# Designing a minibinder against tRNA (cytidine(34)-2'-O)-methyltransferase

The target was tRNA (cytidine(34)-2'-O)-methyltransferase, an enzyme that methylates a ribose in the anticodon of certain tRNAs.

Target sequence: MFNIVLFEPEIPPNTGNIIRVCANTGCRLHLIEPLGFELDDKRLRRAGLDYGEWQSVVTHANWDAFIKQQAPERLWALSTKGTKFHHEVSIGEGDYLVFGPETRGLPMEILEYITFDNVLRIPMLPNSRSMNLSNAASVMVYEAWRQLGFAGSK

The starting design was a minibinder of 86 residues: SRYLNVEVELKSKKKVEIFRFLAEKGKNKRKLLRFEDETYVVAVYAKNKILKIFYLGKKIFDGKLELGEAVVVTKEGVEVKVILSN

Structure prediction before any mutation:
């Protein structure tokens, strides 16, 4: 399926919800430290996650460690700086979908690494508020899975 | 031609590897390269005439895309040479 990457995530319930979405869809979740919370945080655990859902979660000490270990061929970033909508590109199996910290977004260095051609936005009404991280991740996963014809779904 | 020829020479004290690929003029090309278990990225922004080079996630070169050679050396002593031709 896909790799979901949370860069320095800040809010435990958002990460907890994304762990659930990854379990439901067969995505692997990567957390890039520092986290704004401990992995044993009760607010993270309130999502009702079982130990199997935790086994799909990988942590990395920093961005360079993630790049070294994973050597990601195709990266996509979700950012308000994106020039393309999520449906205007072809997302492939095994691709990496990268999301920034809730209050800061992705730093410019990461967007440059990914290449601005691969920086995406989710379509929204004009003047709407920013989308919650867990909602944005769910929308992106299901759009990418739709592009694969929901392969492996029931 | 519609393409630039891109040759990347990665050289350490132990090893030399050469990678070759095409970059379409007017478009952007990003190529991931592996050398001595490290990851490099060469990004050619042909329309804006920009060349960027990354070692892991760090930008080690950001300059004009020009025919001929661009050279950078990493802190680890790896020479990254990018040779551009028509």
């Amino acid at each position: 399926m896909f790799n979901i990457v949370l860069f320095e995530p800040e809010i435990p319930p958002n990460t907890g919800n994304i762990i659930r979405v990854c379990a439901n869809t067969g995505c692997r979740l990567h957390l890039i430290e520092p986290l704004g919370f401990e992995l044993d945080d009760k607010r993270l655990r309130r999502a009702g996650l079982d130990y199997g859902e935790w086994q799909s979660v990988v942590t990395h000490a920093n961005w360079d460690a993630f790049i070294k270990q994973q050597a990601p061929e195709r990266l996509w970033a979700l950012s308000t700086k994106g020039t393309k909508f999520h449906h205007e590109v072809s997302i492939g199996e095994g691709d990496y979908l990268v999301f920034g910290p809730e209050t800061r977004g992705l730093p410019m260095e990461i967007l440059e690494y990914i290449t601005f051609d691969n920086v995406l936005r989710i379509p929204m009404l004009p003047n709407s508020r920013s989308m919650n991280l867990s909602n944005a991740a769910s929308v992106m996963v299901y759009e990418a899975w739709r592009q694969l014809g929901f392969a492996g779904s029931k | 031609s519609r393409y630039l020829n891109v040759e990347v020479e990665l050289k350490s004290k132990k090893k030399v590897e050469i990678f070759r690929f095409l970059a379409e003029k007017g478009k952007n090309k990003r190529k991931l390269l592996r050398f001595e278990d490290e990851t490099y990225v060469v990004a050619v922004y042909a329309k804006n005439k920009i060349l960027k080079i990354f070692y892991l996630g760090k930008k080690i070169f950001d300059g004009k895309l020009e025919l001929g050679e661009a050279v950078v050396v990493t802190k680890e002593g790896v020479e990254v040479k990018v040779i551009l031709s028509n």

The site on the target spanned two helical stretches, one carrying Asp64, Ile67 and Lys68 and the other Glu109, Glu112 and Tyr113. Adjoining loops contributed Ala71, Pro72, Glu73, Thr115 and Asp117. The binder met this mixed charged and nonpolar surface with its strands and loops.

All structures and binding changes described here were computed predictions, not measurements. Each design was compared with the best one so far, called the working design.

## 1. L32K

With L32K, predicted binding was much weaker, and the starting sequence remained the working design. Leu32, on the binder's third strand, had rested against the target's Ala71 and Glu73. Lysine might have paired with that glutamate, but the variant could not be placed reliably on the target. A charged side chain was probably a poor cover for alanine's methyl group.

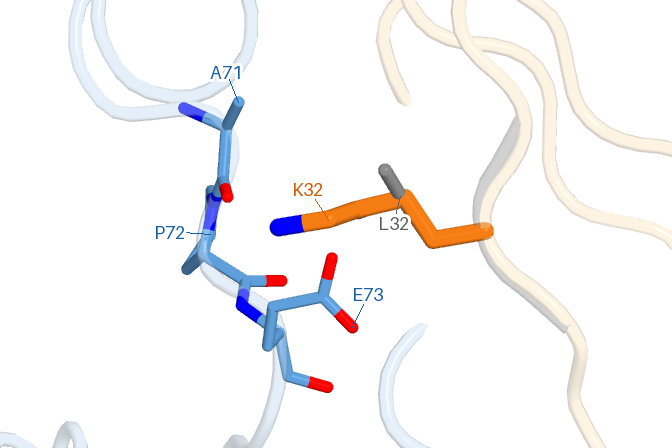
L32K overlaid on the earlier design's pose, with the old side chain in gray, the new one in orange and the target's Ala71, Pro72 and Glu73 in blue. Each close-up shows one of several predicted models, with close polar atoms joined by dashes; only those that persist from model to model count as bonds in the text.

## 2. L56N

The loop replacement L56N lowered predicted affinity and was dropped. The binder's Leu56 had lain against the target's Asp64 and Lys68, while asparagine reached only Lys68. The neighboring binder residue, Gly57, also lost its backbone hydrogen bond to Asp64. Leucine's nonpolar bulk may have helped seat the loop on this helix.

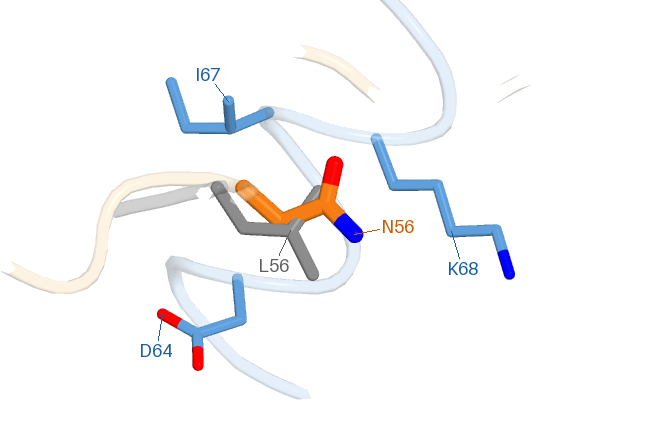
L56N beside the target's Asp64, Ile67 and Lys68.

## 3. A43L/V72T

The modelled interface improved with A43L/V72T, which became the working design. On the binder's fourth strand, Ala43 had made no steady contact, whereas leucine just grazed the target's Glu112 and Thr115. Binder position 72, on the seventh strand, lacked steady contact before and after.

Elsewhere, the binder's Leu56 reached the target's Ile67 and the backbone of its Lys59 hydrogen-bonded to Glu109, although its Tyr45 left Thr115. The larger leucine may have adjusted the fit, but neither replacement was tested alone, so neither could take the credit.

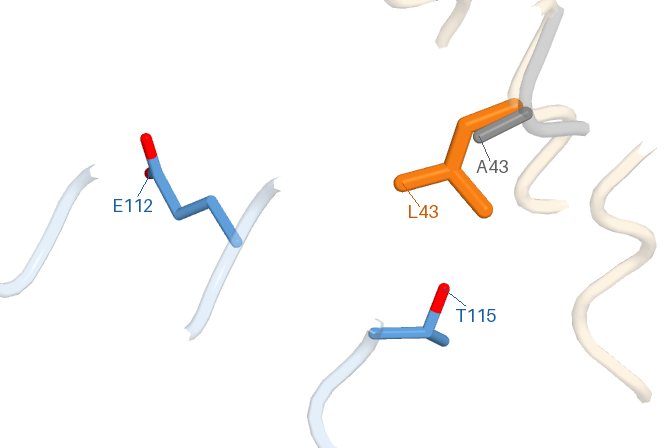
A43L with the target's Glu112 and Thr115.

## 4. N28W

N28W was predicted to boost binding and was carried forward. In a binder loop, Asn28 had touched and hydrogen-bonded to the target's Asp117. Tryptophan lay across both Thr115 and Asp117, and now used its backbone to hydrogen-bond to the aspartate. The binder's Arg30 also settled against the target's Tyr113 and Thr115. The broad indole ring probably helped by covering more surface without sacrificing a polar link.

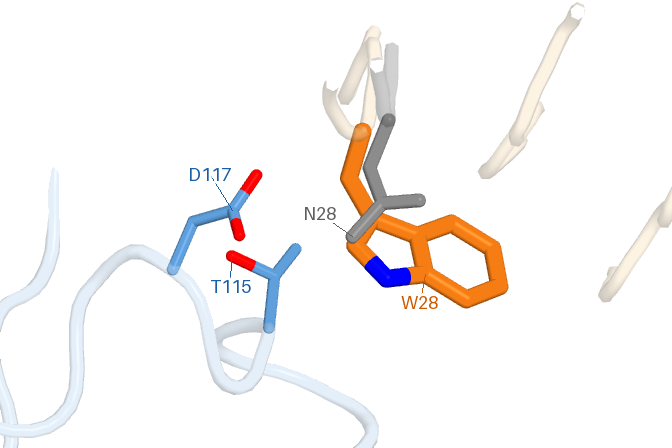
N28W next to the target's Thr115 and Asp117.

## 5. T39I

Predicted affinity was higher with T39I, and this replacement joined the working design. Thr39, on the binder's fourth strand, had touched the target's Ile67, while isoleucine covered Ala71 as well. It retained threonine's strand-friendly branching but traded the hydroxyl for hydrocarbon, a plausible match for two nonpolar partners.

The binder's Arg30 gained a hydrogen bond to the backbone of the target's Pro72, while its Leu32 and Leu56 lost contact with Glu73 and Ile67, respectively.

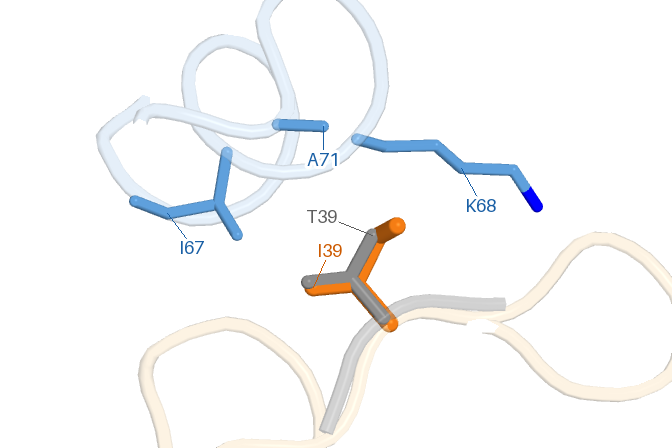
T39I among the target's Ile67, Lys68 and Ala71.

## 6. R30P

The modelled interface deteriorated sharply with R30P, which was discarded. From the binder's third strand, Arg30 had hydrogen-bonded to the target backbone at Pro72, Glu73 and Tyr113. It also hydrogen-bonded to the Tyr113 side chain and lay against Tyr113 and Thr115. Proline made no lasting contact. Losing arginine's reach and hydrogen-bond donors was the likely cause, and proline may also have distorted the strand.

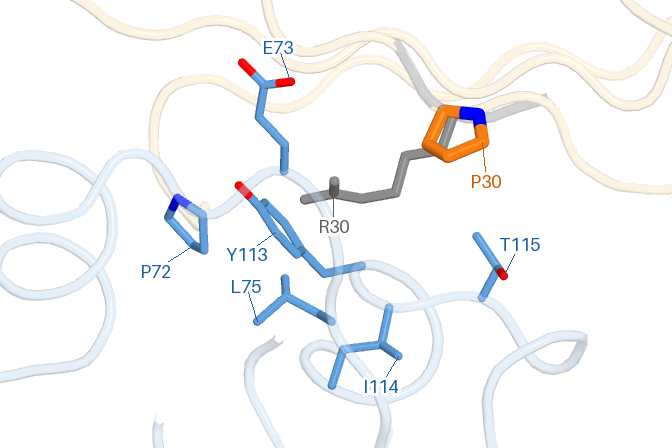
R30P with the target's Pro72, Glu73, Leu75, Tyr113, Ile114 and Thr115.

## 7. L32M

L32M left predicted binding essentially unchanged, so leucine stayed. The binder's Leu32 now touched only the target's Ala71, and the longer, flexible methionine extended to Pro72 and Glu73 too. Meanwhile the binder's Arg30 lost its hydrogen bond to Pro72. Unlike lysine, methionine preserved the position's nonpolar character, which may explain why it was tolerated, but its extra contacts brought no net gain.

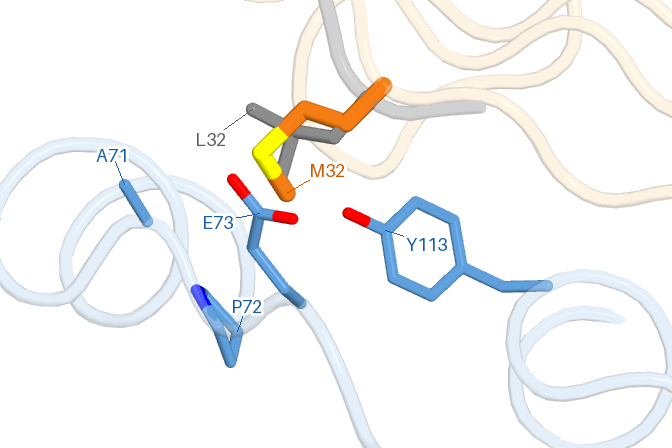
L32M near the target's Ala71, Pro72, Glu73 and Tyr113.

## 8. E38D/F54L

Together, E38D/F54L were predicted to diminish binding greatly, and neither was kept. On the binder's fourth strand, the shorter Asp38 preserved the salt bridge that glutamate had made with the target's Lys68. On the fifth, Phe54 had covered the target's Glu112 and Tyr113, but leucine held only Tyr113.

The binder also lost the salt bridge from Lys52 to Glu112, the backbone hydrogen bond from Lys59 to Glu109 and the contact of Leu43 with Thr115. New packing around the target's Ile67, Lys68 and Pro72 did not compensate. The losses pointed toward the missing ring, though the pair did not isolate it.

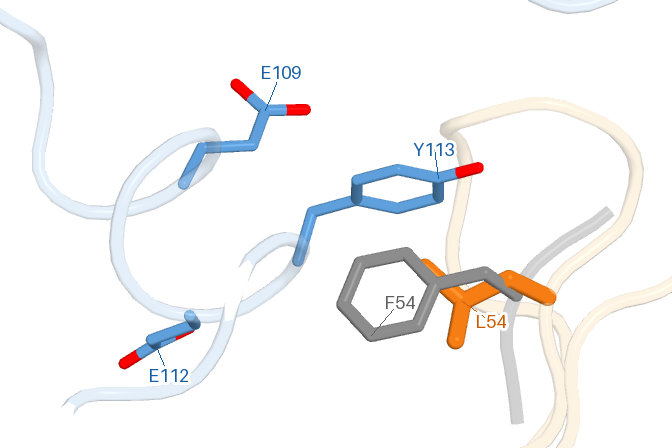
F54L facing the target's Glu109, Glu112 and Tyr113.

## 9. F54A

On its own, F54A made predicted binding far weaker and was set aside. Like leucine, alanine touched the target's Tyr113 but not Glu112. The binder's Leu43 and Lys59 again lost their links to Thr115 and Glu109, and new contacts from its Ile39 and Leu56 did not rescue the design. This suggested that a ring spanning both target residues helped position the surrounding interface.

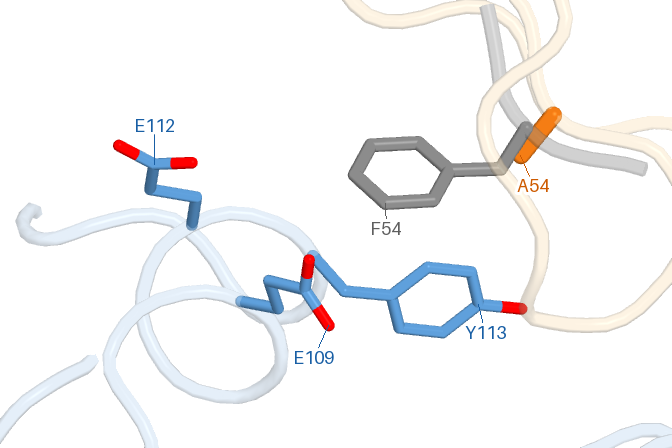
F54A opposite the target's Glu109, Glu112 and Tyr113.

## 10. K52L

Predicted affinity fell with K52L, so lysine was retained. Lys52, on the binder's fifth strand, had formed a salt bridge with the target's Glu112, which leucine only skimmed. The binder's Arg30 and Leu43 lost their links to Pro72 and Thr115, respectively, while its Ile39 and Lys59 gained packing on Lys68 and Glu109. The acidic partner seemed to favor a positive charge here over hydrocarbon.

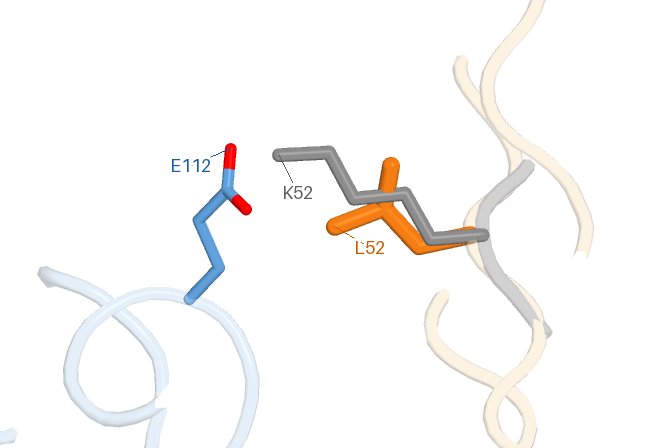
K52L and the target's Glu112.

## 11. F54Q

F54Q was predicted to diminish binding severely and was not adopted. The binder's Phe54 had spanned the target's Glu112 and Tyr113, but with glutamine no dependable bound arrangement emerged, leaving no contacts to compare. A flexible, polar amide apparently could not stand in for a flat aromatic face.

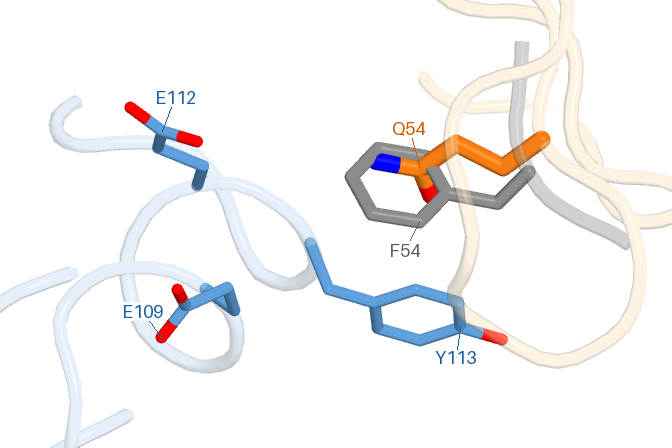
F54Q with the target's Glu109, Glu112 and Tyr113.

## 12. R30V

With R30V, predicted affinity was far lower, and the working design stood. The binder's position on the target became uncertain. Valine suits strands, but it is short and its side chain cannot donate the hydrogen bonds that Arg30 had made to the target's Pro72, Glu73 and Tyr113. Alongside the proline result, this suggested that arginine's own chemistry mattered, beyond any effect on the strand.

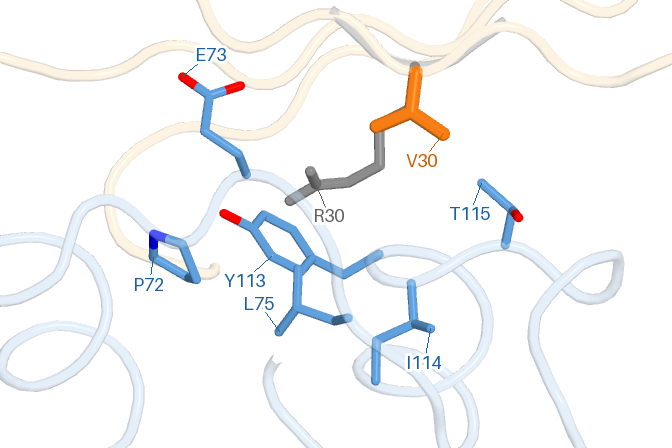
R30V overlaid on the earlier design's pose, with the target's Pro72, Glu73, Leu75, Tyr113, Ile114 and Thr115.

## 13. L56W

L56W caused the modelled interface to deteriorate markedly and was discarded. Where the binder's Leu56 had touched the target's Asp64 and Lys68, tryptophan lay on Ile67 and Lys68. The binder's Glu38 lost its salt bridge to Lys68, its Leu32 left Ala71, and its Arg30 lost the bond to Pro72. The large ring may have displaced nearby contacts. Since polar asparagine also fared poorly, both size and character seemed to matter.

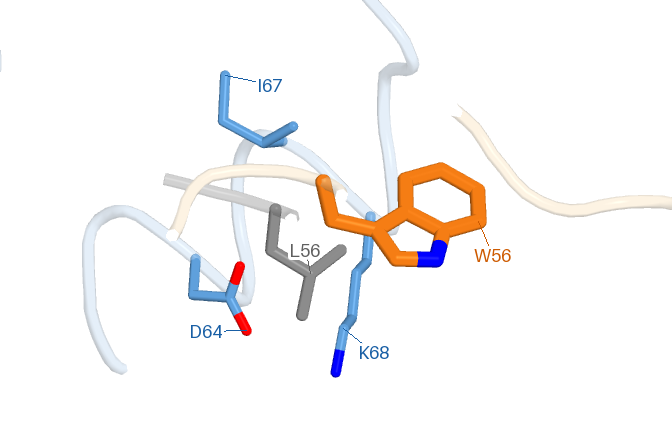
L56W beside the target's Asp64, Ile67 and Lys68.

## 14. L32Q

Predicted binding was weaker with L32Q, and leucine again stayed. Instead of packing on the target's Ala71, glutamine hydrogen-bonded to its backbone, and it both touched and hydrogen-bonded to Glu73. The binder's Arg30 lost its bond to Pro72, but that had happened without penalty in L32M. The likelier cause was the loss of nonpolar cover on Ala71, since new hydrogen bonds must repay the cost of shedding water.

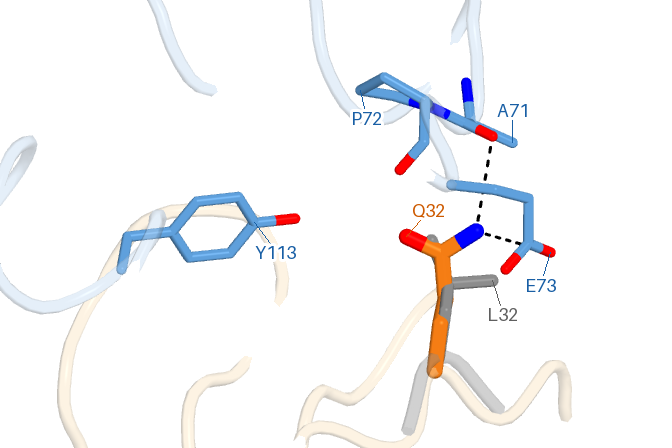
L32Q near the target's Ala71, Pro72, Glu73 and Tyr113.

## 15. W28Q/L56G

The loop replacements W28Q/L56G lowered predicted affinity greatly and were dropped. The binder's Gln28 kept tryptophan's contact with the target's Thr115 and its backbone hydrogen bond to Asp117. It added a bond to the Phe116 backbone but no longer packed on Asp117. The binder's Gly56, lacking leucine's side chain, merely brushed the target's Asp64, Ile67, Lys68 and Tyr113.

Salt bridges from the binder's Glu38 to Lys68 and Lys58 to Asp64 disappeared, although Lys58 now packed on Asp64, and its Phe54 left Glu112. Both replacements removed nonpolar bulk, and their effects could not be separated.

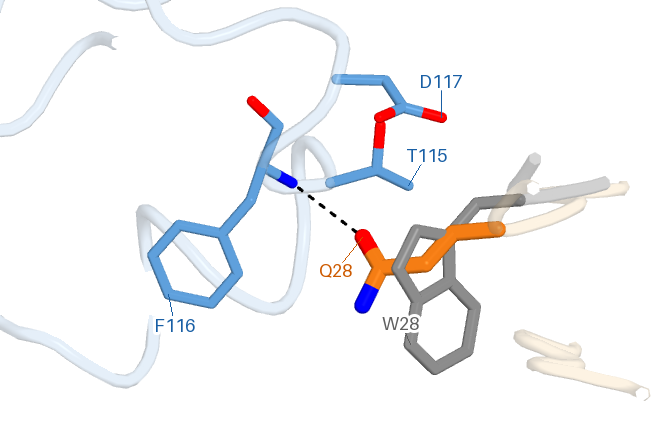
W28Q with the target's Thr115, Phe116 and Asp117.

## 16. F54W

F54W was predicted to diminish binding, so phenylalanine remained. Tryptophan still covered the target's Glu112 and Tyr113, which may explain why it cost less than alanine or glutamine. However, the binder's Arg30 lost its links to Pro72 and Thr115, and its Lys59 lost the backbone hydrogen bond to Glu109. The larger ring perhaps shifted the binder slightly out of place.

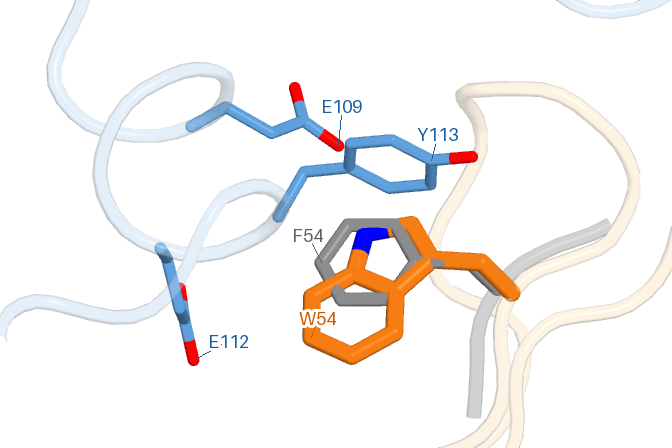
F54W facing the target's Glu109, Glu112 and Tyr113.

## What the predictions favored

The best overall was design 5, which carried N28W/T39I/A43L/V72T. Its interface was modelled with confidence, and its predicted binding was much stronger than that of the starting design.

Final sequence: SRYLNVEVELKSKKKVEIFRFLAEKGKWKRKLLRFEDEIYVVLVYAKNKILKIFYLGKKIFDGKLELGEAVTVTKEGVEVKVILSN

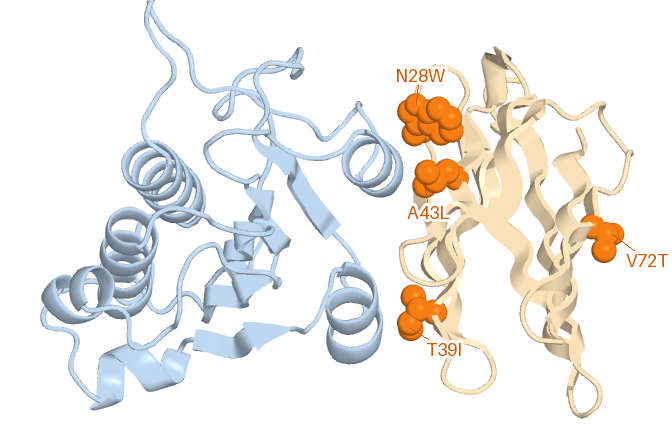
The final complex, with the target in pale blue, the binder in pale orange and the side chains that differ from the start as orange spheres.

The predictions favored arginine at binder position 30, hydrogen-bonding to the target backbone around Glu73 and Tyr113, and phenylalanine at 54, spanning the target's Glu112 and Tyr113. Around these they favored well-fitted nonpolar side chains: tryptophan at binder position 28 over the target's Thr115 and Asp117, leucine or methionine at 32 on Ala71, isoleucine at 39 on Ile67 and Ala71, and leucine at 56 against Asp64 and Lys68. The binder's Leu43 and Thr72 were supported only as a pair.

Complementary charges completed the modelled interface. The binder's Lys52 and Lys59 paired with the target's Glu112, Lys58 with Asp64, and Glu38 with Lys68, although only Lys52 was tested alone.

The predictions argued against short nonpolar residues at binder position 30, polar or charged ones at 32, and losing the charge at 52. At positions 54 and 56, they disfavored smaller or polar side chains as well as the bulkier tryptophan.